# Editing a nanobody against a DUF1272 protein

The starting design was a 118-residue nanobody, modelled against loops of a DUF1272 domain-containing protein from Burkholderiales.

Target: MQLSPERNAMLELRPSCEHCAKPLPPHAADARICSYECTFCAACAEQLLQDVCPNCGGGFVPRPIRPARDWKNGNYLGNDPARTEPKYRPVDLAAHAGLVARLRNVPPQER

Starting nanobody: QVQLQESGGGLVQAGGSLRLSCAASGYTISNLWMGWYRQAPGKEREFVAAIFSSGTIIYADSVKGRFTISRDNAKNTVYLQMNSLKPEDTAVYYCAAIDEVTGDEMYWGQGTQVTVSS

This is the structural model for those sequences.
Amino acid sequence: MQLSPERNAMLELRPSCEHCAKPLPPHAADARICSYECTFCAACAEQLLQDVCPNCGGGFVPRPIRPARDWKNGNYLGNDPARTEPKYRPVDLAAHAGLVARLRNVPPQER
Amino acid sequence: QVQLQESGGGLVQAGGSLRLSCAASGYTISNLWMGWYRQAPGKEREFVAAIFSSGTIIYADSVKGRFTISRDNAKNTVYLQMNSLKPEDTAVYYCAAIDEVTGDEMYWGQGTQVTVSS
């Protein structure tokens, strides 16, 4: 038995938007993540969540692409696949609006 | 290129059942994520249920235990069995699909009305 600590700490590629359930495969250009890896499509993150993560209050960034081919060192979807189990946890947008109001004048790097 | 046609909507008494169908053409559904959304008057469209190409299924909490999504690849059709219907389930129901490999845009059907009377 061996352990691969890098694989245990690896960015989790979640298969769908947690708010609207839209699929977000590894190559999706519109996947957005927060620092705790909550995953949303760009439309939800920008238009509904207003760039405030409902779980932590932080900002969103585009999700990095994990390569489909082994270009270097075996670091690719073939060795390190995306999660297959969807996470669906729609945001209570009315409750979220309060968090947005508290943070609207606070740049993400000062939150 | 993918065309989706919903059917099976109608008027039903509370506690009753309906089965919605979504027939796809122009693409094989076994390669698609397929889902159902609904929109009541004055409300935003909300997620109901989906089946991934892998066969993994998710449901909105409000319908879990009452609704069942299934897929018949031979008929290129997705179904939504709706049991124990409530007036709150009244909405236009939309079938949706997206190619999980390209992940570009959702394809939408025209919608079918479901009305649940008390």
């Amino acid at each position: 038995m061996q352990l691969s600590p890098e694989r245990n700490a690896m960015l989790e590629l979640r298969p769908s938007c947690e708010h609207c359930a839209k699929p977000l495969p590894p190559h999706a250009a519109d996947a957005r993540i927060c620092s705790y890896e909550c995953t949303f499509c760009a439309a939800c993150a920008e238009q509904l969540l207003q760039d405030v993560c409902p779980n932590c209050g932080g900002g969103f960034v585009p999700r990095p692409i994990r390569p489909a081919r082994d270009w270097k060192n075996g670091n690719y979807l073939g060795n390190d696949p995306a999660r297959t189990e969807p996470k669906y946890r729609p945001v209570d947008l009315a409750a979220h609006a309060g968090l947005v109001a508290r943070l609207r004048n606070v740049p993400p790097q000062e939150r | 290129q993918v065309q989706l046609q919903e059917s099976g909507g109608g008027l039903v008494q509370a506690g009753g059942s309906l089965r919605l169908s979504c027939a796809a053409s122009g693409y094989t559904i076994s390669n698609l994520w397929m889902g159902w959304y609904r929109q009541a008057p004055g409300k935003e469209r909300e997620f109901v249920a989906a089946i991934f190409s892998s066969g993994t299924i998710i449901y909105a909490d409000s319908v879990k235990g009452r609704f069942t999504i299934s897929r018949d690849n031979a008929k290129n059709t997705v179904y939504l069995q709706m049991n124990s219907l409530k007036p709150e389930d009244t909405a236009v129901y939309y079938c949706a699909a997206i190619d999980e490999v390209t992940g570009d845009e959702m394809y939408w059907g025209q919608g079918t009305q479901v009305t649940v009377s008390s």

Residues are numbered sequentially along each chain, without an antibody numbering scheme. All structures and changes in binding here were computed, not measured.

The nanobody's W33 in CDR1 and I98 in CDR3 rested against target P23, while M106 in CDR3 lay against target K22. In CDR2, F52, T56 and I58 gathered around target P86, with F52 also reaching target P15 and S16. From the framework, Y37 hydrogen-bonded to the backbone of target C20, and F47 covered target A21 and Y88.

Each variant was built on the working design, meaning the best so far, and compared with it.

## W33H/T56L/E100L

W33H/T56L/E100L was predicted to reduce affinity sharply. It put a smaller, polar ring at target P23, a bulkier side chain at target P86, and leucine in place of a CDR3 glutamate that grazed target P25. No reliable pose emerged, and the edits could not be judged separately.

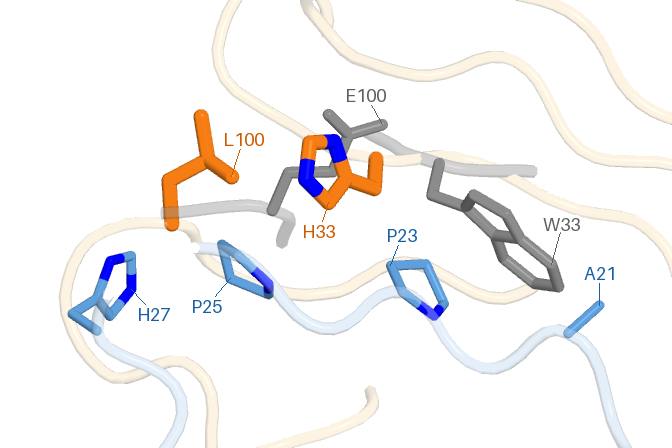
W33H and E100L near target A21, P23, P25 and H27, with old side chains gray, new ones orange and target residues blue. These views use one predicted model apiece and draw its polar contacts as dashes; a bond that most other predictions lack is treated as absent in the text.

## W33R/D104L

W33R/D104L seemed to strongly disfavor complex formation, and its placement was uncertain. The nanobody's D104, in CDR3, had only brushed target K22, whereas W33 had lain against target P23. Aromatic faces suit proline rings, so trading tryptophan for a flexible, charged arginine was the likelier cause.

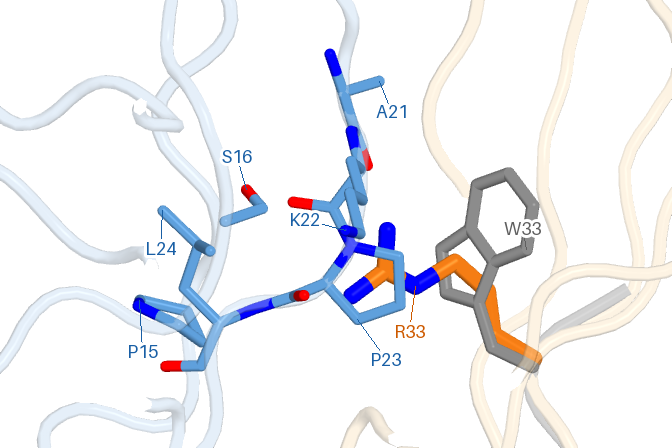
W33R overlaid on the earlier pose, near target A21, K22 and P23.

## M106L

The predicted verdict on M106L was an equivalent binder. Leucine lay against target K22 as methionine had, suggesting that either hydrophobic side chain could cover the lysine's carbon stem. The working design kept M106.

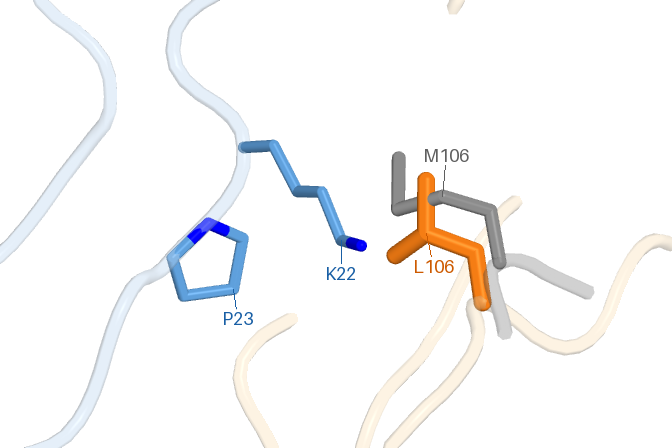
M106L beside target K22 and P23.

## T56L/I98W

With T56L/I98W, predicted engagement faded badly. Both edits enlarged residues that touched target prolines, P86 for T56 and P23 for I98. Crowding at either was possible, but there was no dependable pose to check.

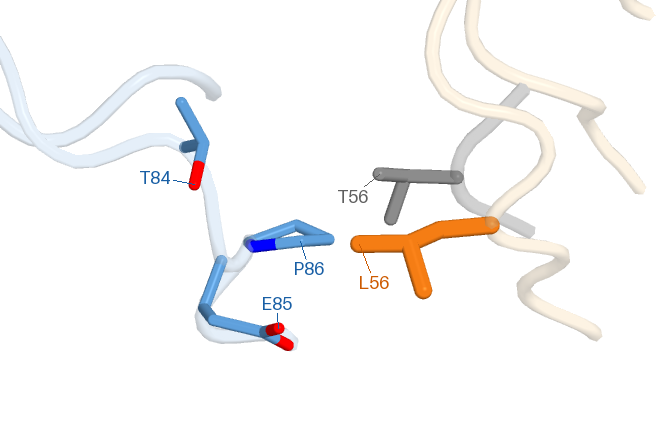
T56L beside target T84, E85 and P86.

## W33L/I98H

With W33L/I98H, the nanobody likely ranked far below the working design as a binder. Both of its contacts with target P23 were altered, one losing an aromatic ring and the other turning polar. The resulting pose was too uncertain to separate their effects.

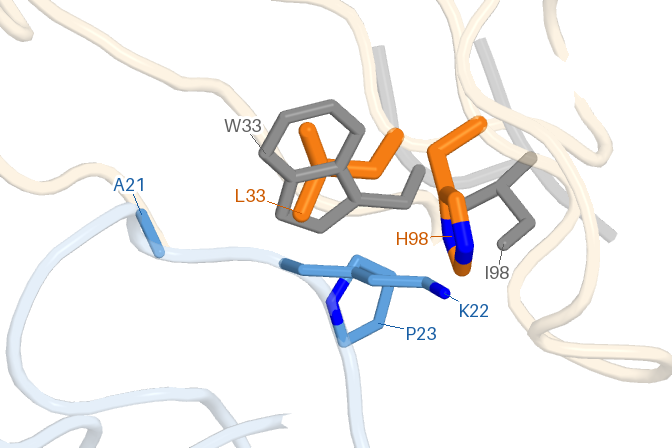
W33L and I98H near target A21, K22 and P23.

## W33F/F52E/D104H

Predicted binding after W33F/F52E/D104H was much weaker, with no settled pose. Phenylalanine kept a ring available for target P23, but glutamate brought charge to where F52 had covered target P15, S16 and P86. With the peripheral D104 changed too, this was no clean test of either aromatic position.

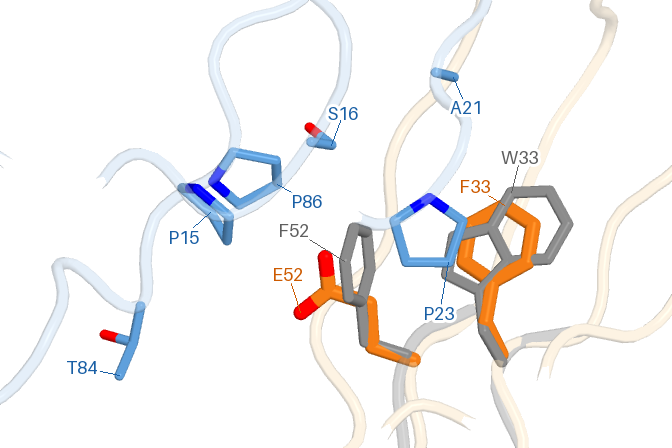
W33F and F52E overlaid on the earlier pose, near target P15, S16, P23 and P86.

## I98W

I98W alone was predicted to preserve affinity. Tryptophan kept isoleucine's contact with target P23 and spread onto K22 and P25, but the wider contact brought no gain and was not kept. This tolerance pointed to T56L, alone or in combination, as the trouble in T56L/I98W.

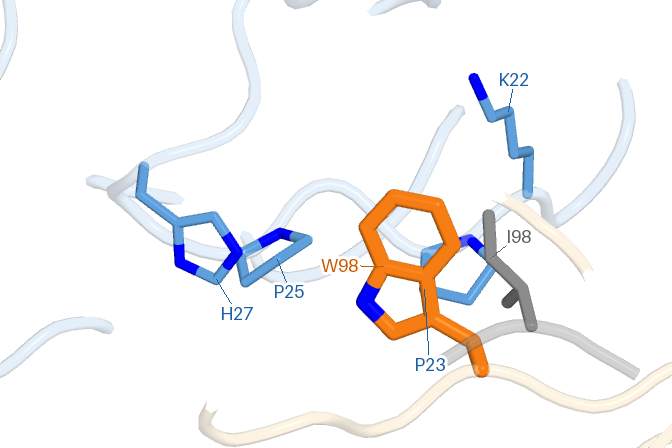
I98W beside target K22, P23, P25 and H27.

## W33I

W33I seemed to disfavor complex formation heavily. This edit alone left the nanobody without a convincing pose. Isoleucine is hydrophobic but shorter and branched, and probably could not replace tryptophan's flat face against target P23.

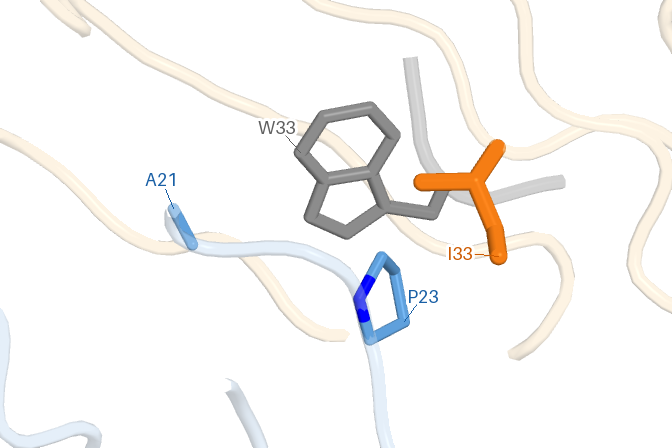
W33I near target A21 and P23.

## D104E

D104E came out as an equivalent binder in the prediction. The longer acid exchanged a glancing contact with target K22 for one with target H27. Neither seemed to contribute much, and D104 stayed.

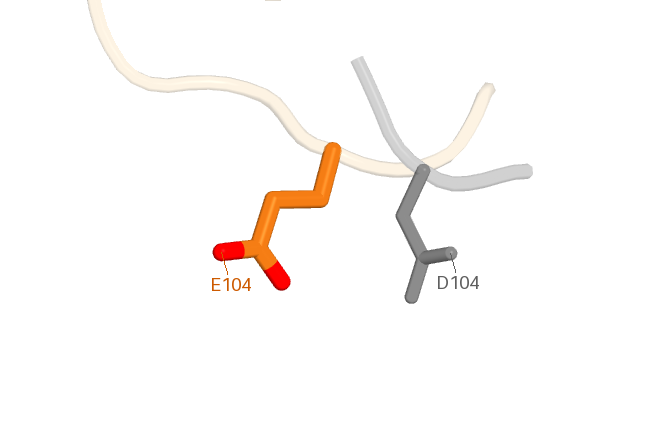
D104E, with no target residue close enough to be drawn.

## I58R/Y59H/D104S

Predicted engagement faded with I58R/Y59H/D104S. In CDR2, I58 had rested on target P86 and Y59 had skimmed target Y88, while D104 in CDR3 was barely involved. A charged arginine may have suited the proline poorly, though without a trustworthy pose no edit could be singled out.

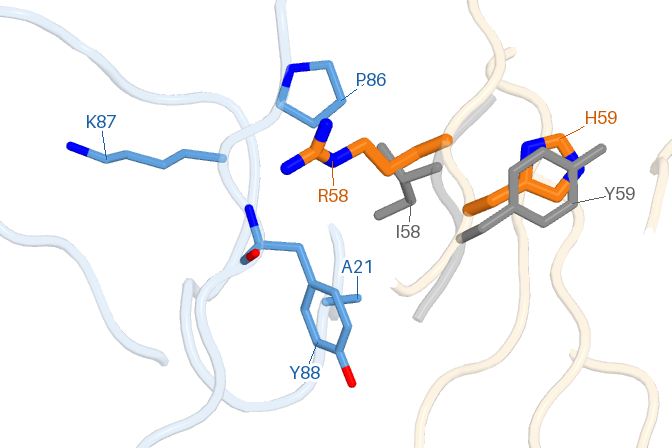
I58R and Y59H near target P86, K87 and Y88.

## F52R/I58V

With F52R/I58V, the nanobody likely ranked alongside the working design. Valine still touched target P86, but arginine only grazed target P15 and P23, giving up phenylalanine's packing on P15, S16 and P86. The nanobody's T56 also lost its hold on that last proline. These losses did not explain the even result, and neither edit was kept.

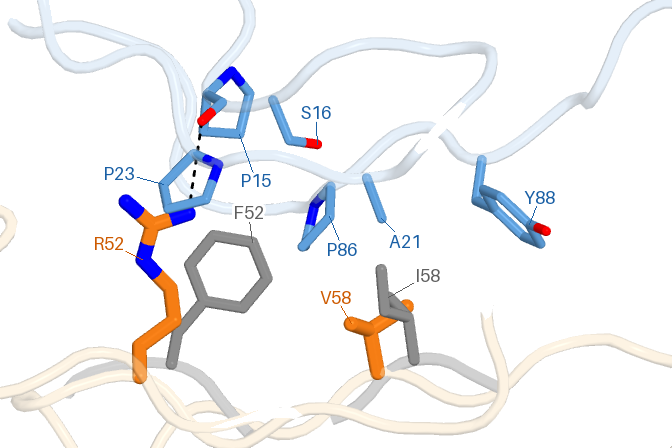
F52R and I58V near target P15, S16, P23 and P86.

## W33D/F52L/I58V

Binding after W33D/F52L/I58V was computed to be far weaker, and the pose was unresolved. A small acid replaced the ring at target P23, and both CDR2 edits trimmed the cover over target P86. I58V had been tolerated in another pairing, so losing one or both aromatics seemed the better explanation.

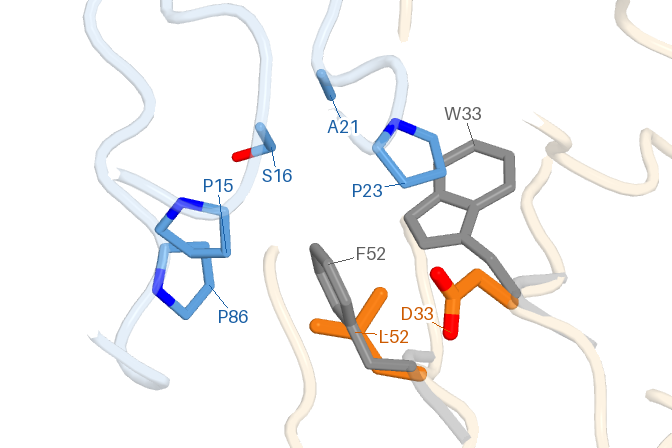
W33D and F52L overlaid on the earlier pose, near target P15, S16, P23 and P86.

## W33L

W33L alone was predicted to cut affinity steeply. Like isoleucine, leucine yielded no credible pose, reinforcing the idea that target P23 needed more than a hydrophobic neighbor. This edit could have accounted for the W33L/I98H result by itself.

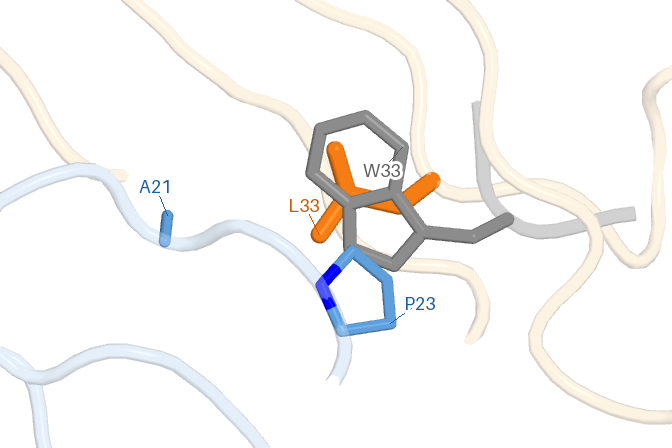
W33L near target A21 and P23.

## W33Y/I98T

W33Y/I98T seemed to favor complex formation. Tyrosine kept an aromatic face on target P23 and reached A21, while the smaller threonine still touched P23. Elsewhere in CDR3, E100 settled against that proline and D104 gained a backbone hydrogen bond to target K22.

The pair may have let CDR3 sit closer, although neither edit was tested alone. Both entered the working design.

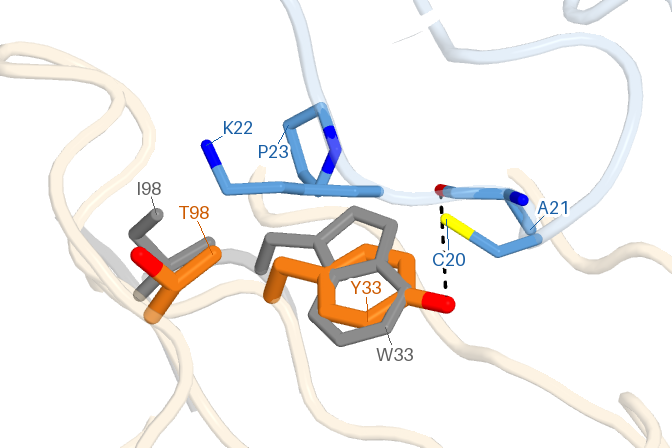
W33Y and I98T beside target C20, A21, K22 and P23.

## L32A/T98E/E100M

For L32A/T98E/E100M, the predicted verdict was an improved binder. Position 32 in CDR1 had no steady target contact before or after, and E98 touched target P23 as threonine had. M100 gave up glutamate's contact with that proline and formed a backbone hydrogen bond to target H27.

The nanobody's D104 now lay against target A29 and hydrogen-bonded to its backbone. F52 picked up target P15 again, while Y33 lost its packing on target A21. The new backbone bonds suggested a better-seated CDR3, with no single edit clearly responsible. All three were carried forward.

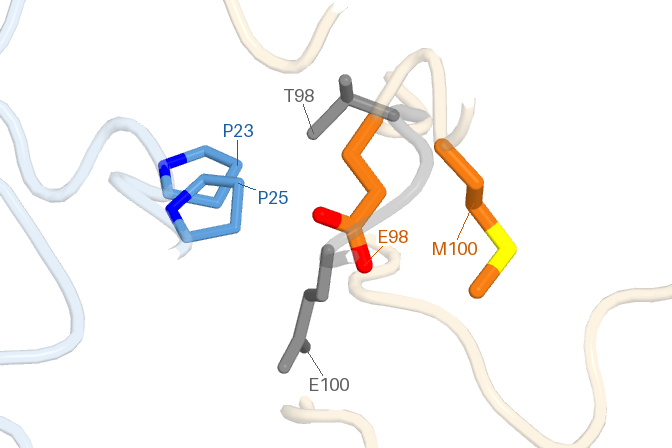
T98E and E100M near target P23 and P25, with the old binder overlaid on the new pose.

## M100N/T102H/G103N

With M100N/T102H/G103N, modelled engagement fell away sharply and no firm pose remained. In CDR3, M100 had bonded to target H27, T102 had brushed H27 and A28, and G103 had skirted the target loop between K22 and D30. Glycine fits tight spaces and unusual backbone angles, so replacing it may have disturbed the fit, as might either other edit.

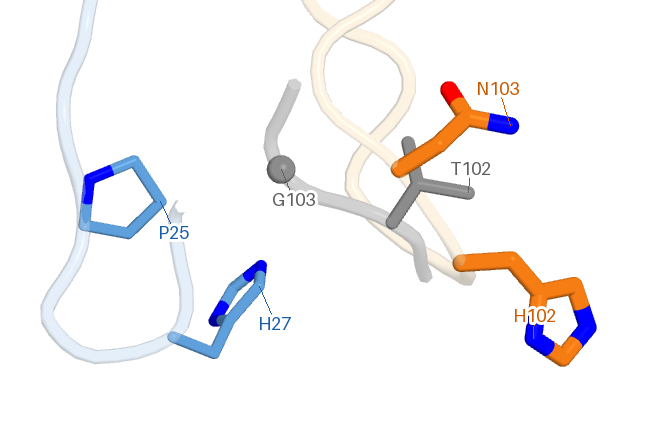
T102H and G103N near target P25 and H27.

## E98K/G103S

E98K/G103S likely ranked well below the working design as a binder, with an uncertain pose. Lysine reversed the charge beside target P23, possibly repelling the neighboring K22. Serine added a side chain where CDR3 ran close to the target. Glycine's loss was again a suspect, but was not isolated.

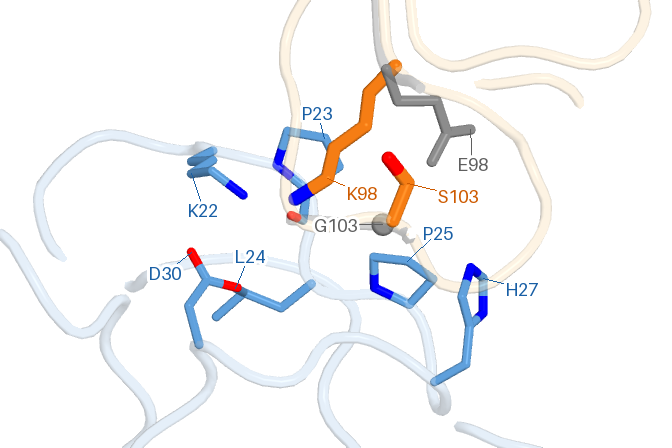
E98K and G103S overlaid on the earlier pose, near target K22, P23, H27 and D30.

## F52V/I58V

Expected binding after F52V/I58V was much weaker, and the nanobody could not be placed reliably. F52 had covered target P15, S16 and P86, and I58 had covered P86 and Y88. Since F52R/I58V had been tolerated in the starting design, valine at 52 may have lacked the reach of phenylalanine or arginine.

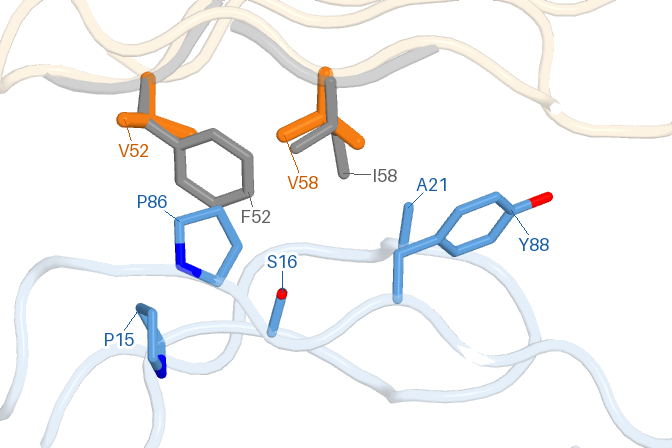
F52V and I58V overlaid on the earlier pose, near target P15, S16, P86 and Y88.

## D104S

D104S was predicted to enhance affinity. In the working design, the nanobody's D104 lay against target A29 and D30 and hydrogen-bonded to their backbone, bringing its negative charge close to that of D30.

Serine kept the hydrogen bonds to target K22 and A29. It no longer packed on A29, but stayed against D30 and hydrogen-bonded to it. The nanobody's G103 also gained a backbone bond to target H27. Replacing a repelling acid with a small hydrogen-bond donor plausibly explained the gain, and the edit was kept. Its earlier appearance in I58R/Y59H/D104S had come with CDR2 edits, and before CDR3 engaged D30.

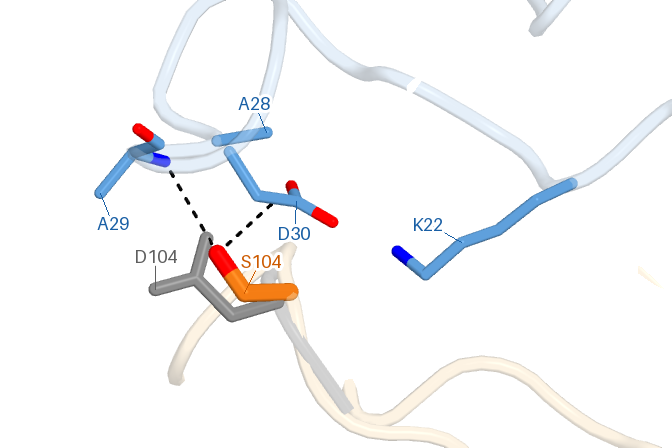
D104S beside target K22, A28, A29 and D30.

## The final design

The best design carried L32A/W33Y/I98E/E100M/D104S relative to the start. It was predicted to bind far better, with a confidently modelled interface.

Final nanobody: QVQLQESGGGLVQAGGSLRLSCAASGYTISNAYMGWYRQAPGKEREFVAAIFSSGTIIYADSVKGRFTISRDNAKNTVYLQMNSLKPEDTAVYYCAAEDMVTGSEMYWGQGTQVTVSS

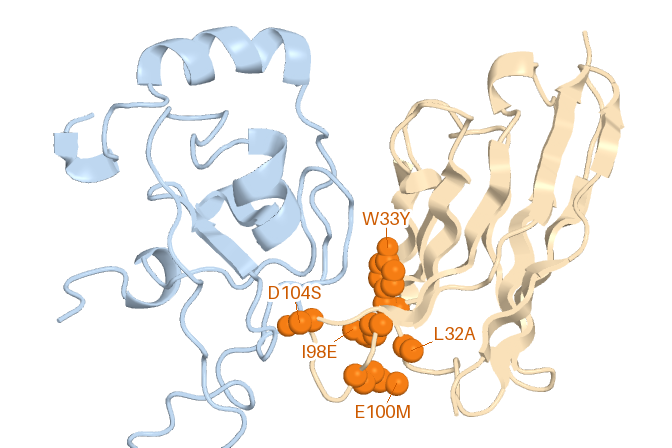
The whole final complex, with the target pale blue, the binder pale orange and side chains that differ from the start as orange spheres.

## What this target wants

The predictions favored tryptophan or tyrosine at nanobody position 33, against target P23. In the final design, Y33 also hydrogen-bonded to the backbone of target A21. Leucine and isoleucine there were each strongly disfavored. Position 98 was more forgiving, accommodating isoleucine, tryptophan, threonine and glutamate in different backgrounds.

Around target P86, the favored arrangement was the nanobody's F52, T56 and I58, with S54 against target T84. Long side chains at 52, a small one at 56 and a branched hydrophobic one at 58 looked safest, though the evidence came from combined edits. Framework Y37 and F47, never varied, kept their contacts with target C20, A21 and Y88.

In CDR3, the predictions favored backbone hydrogen bonds from M100 and G103 to target H27, methionine or leucine at 106 against target K22, and a small, neutral hydrogen-bond donor at 104. They argued for caution in replacing G103, and against leaving an acid beside target D30.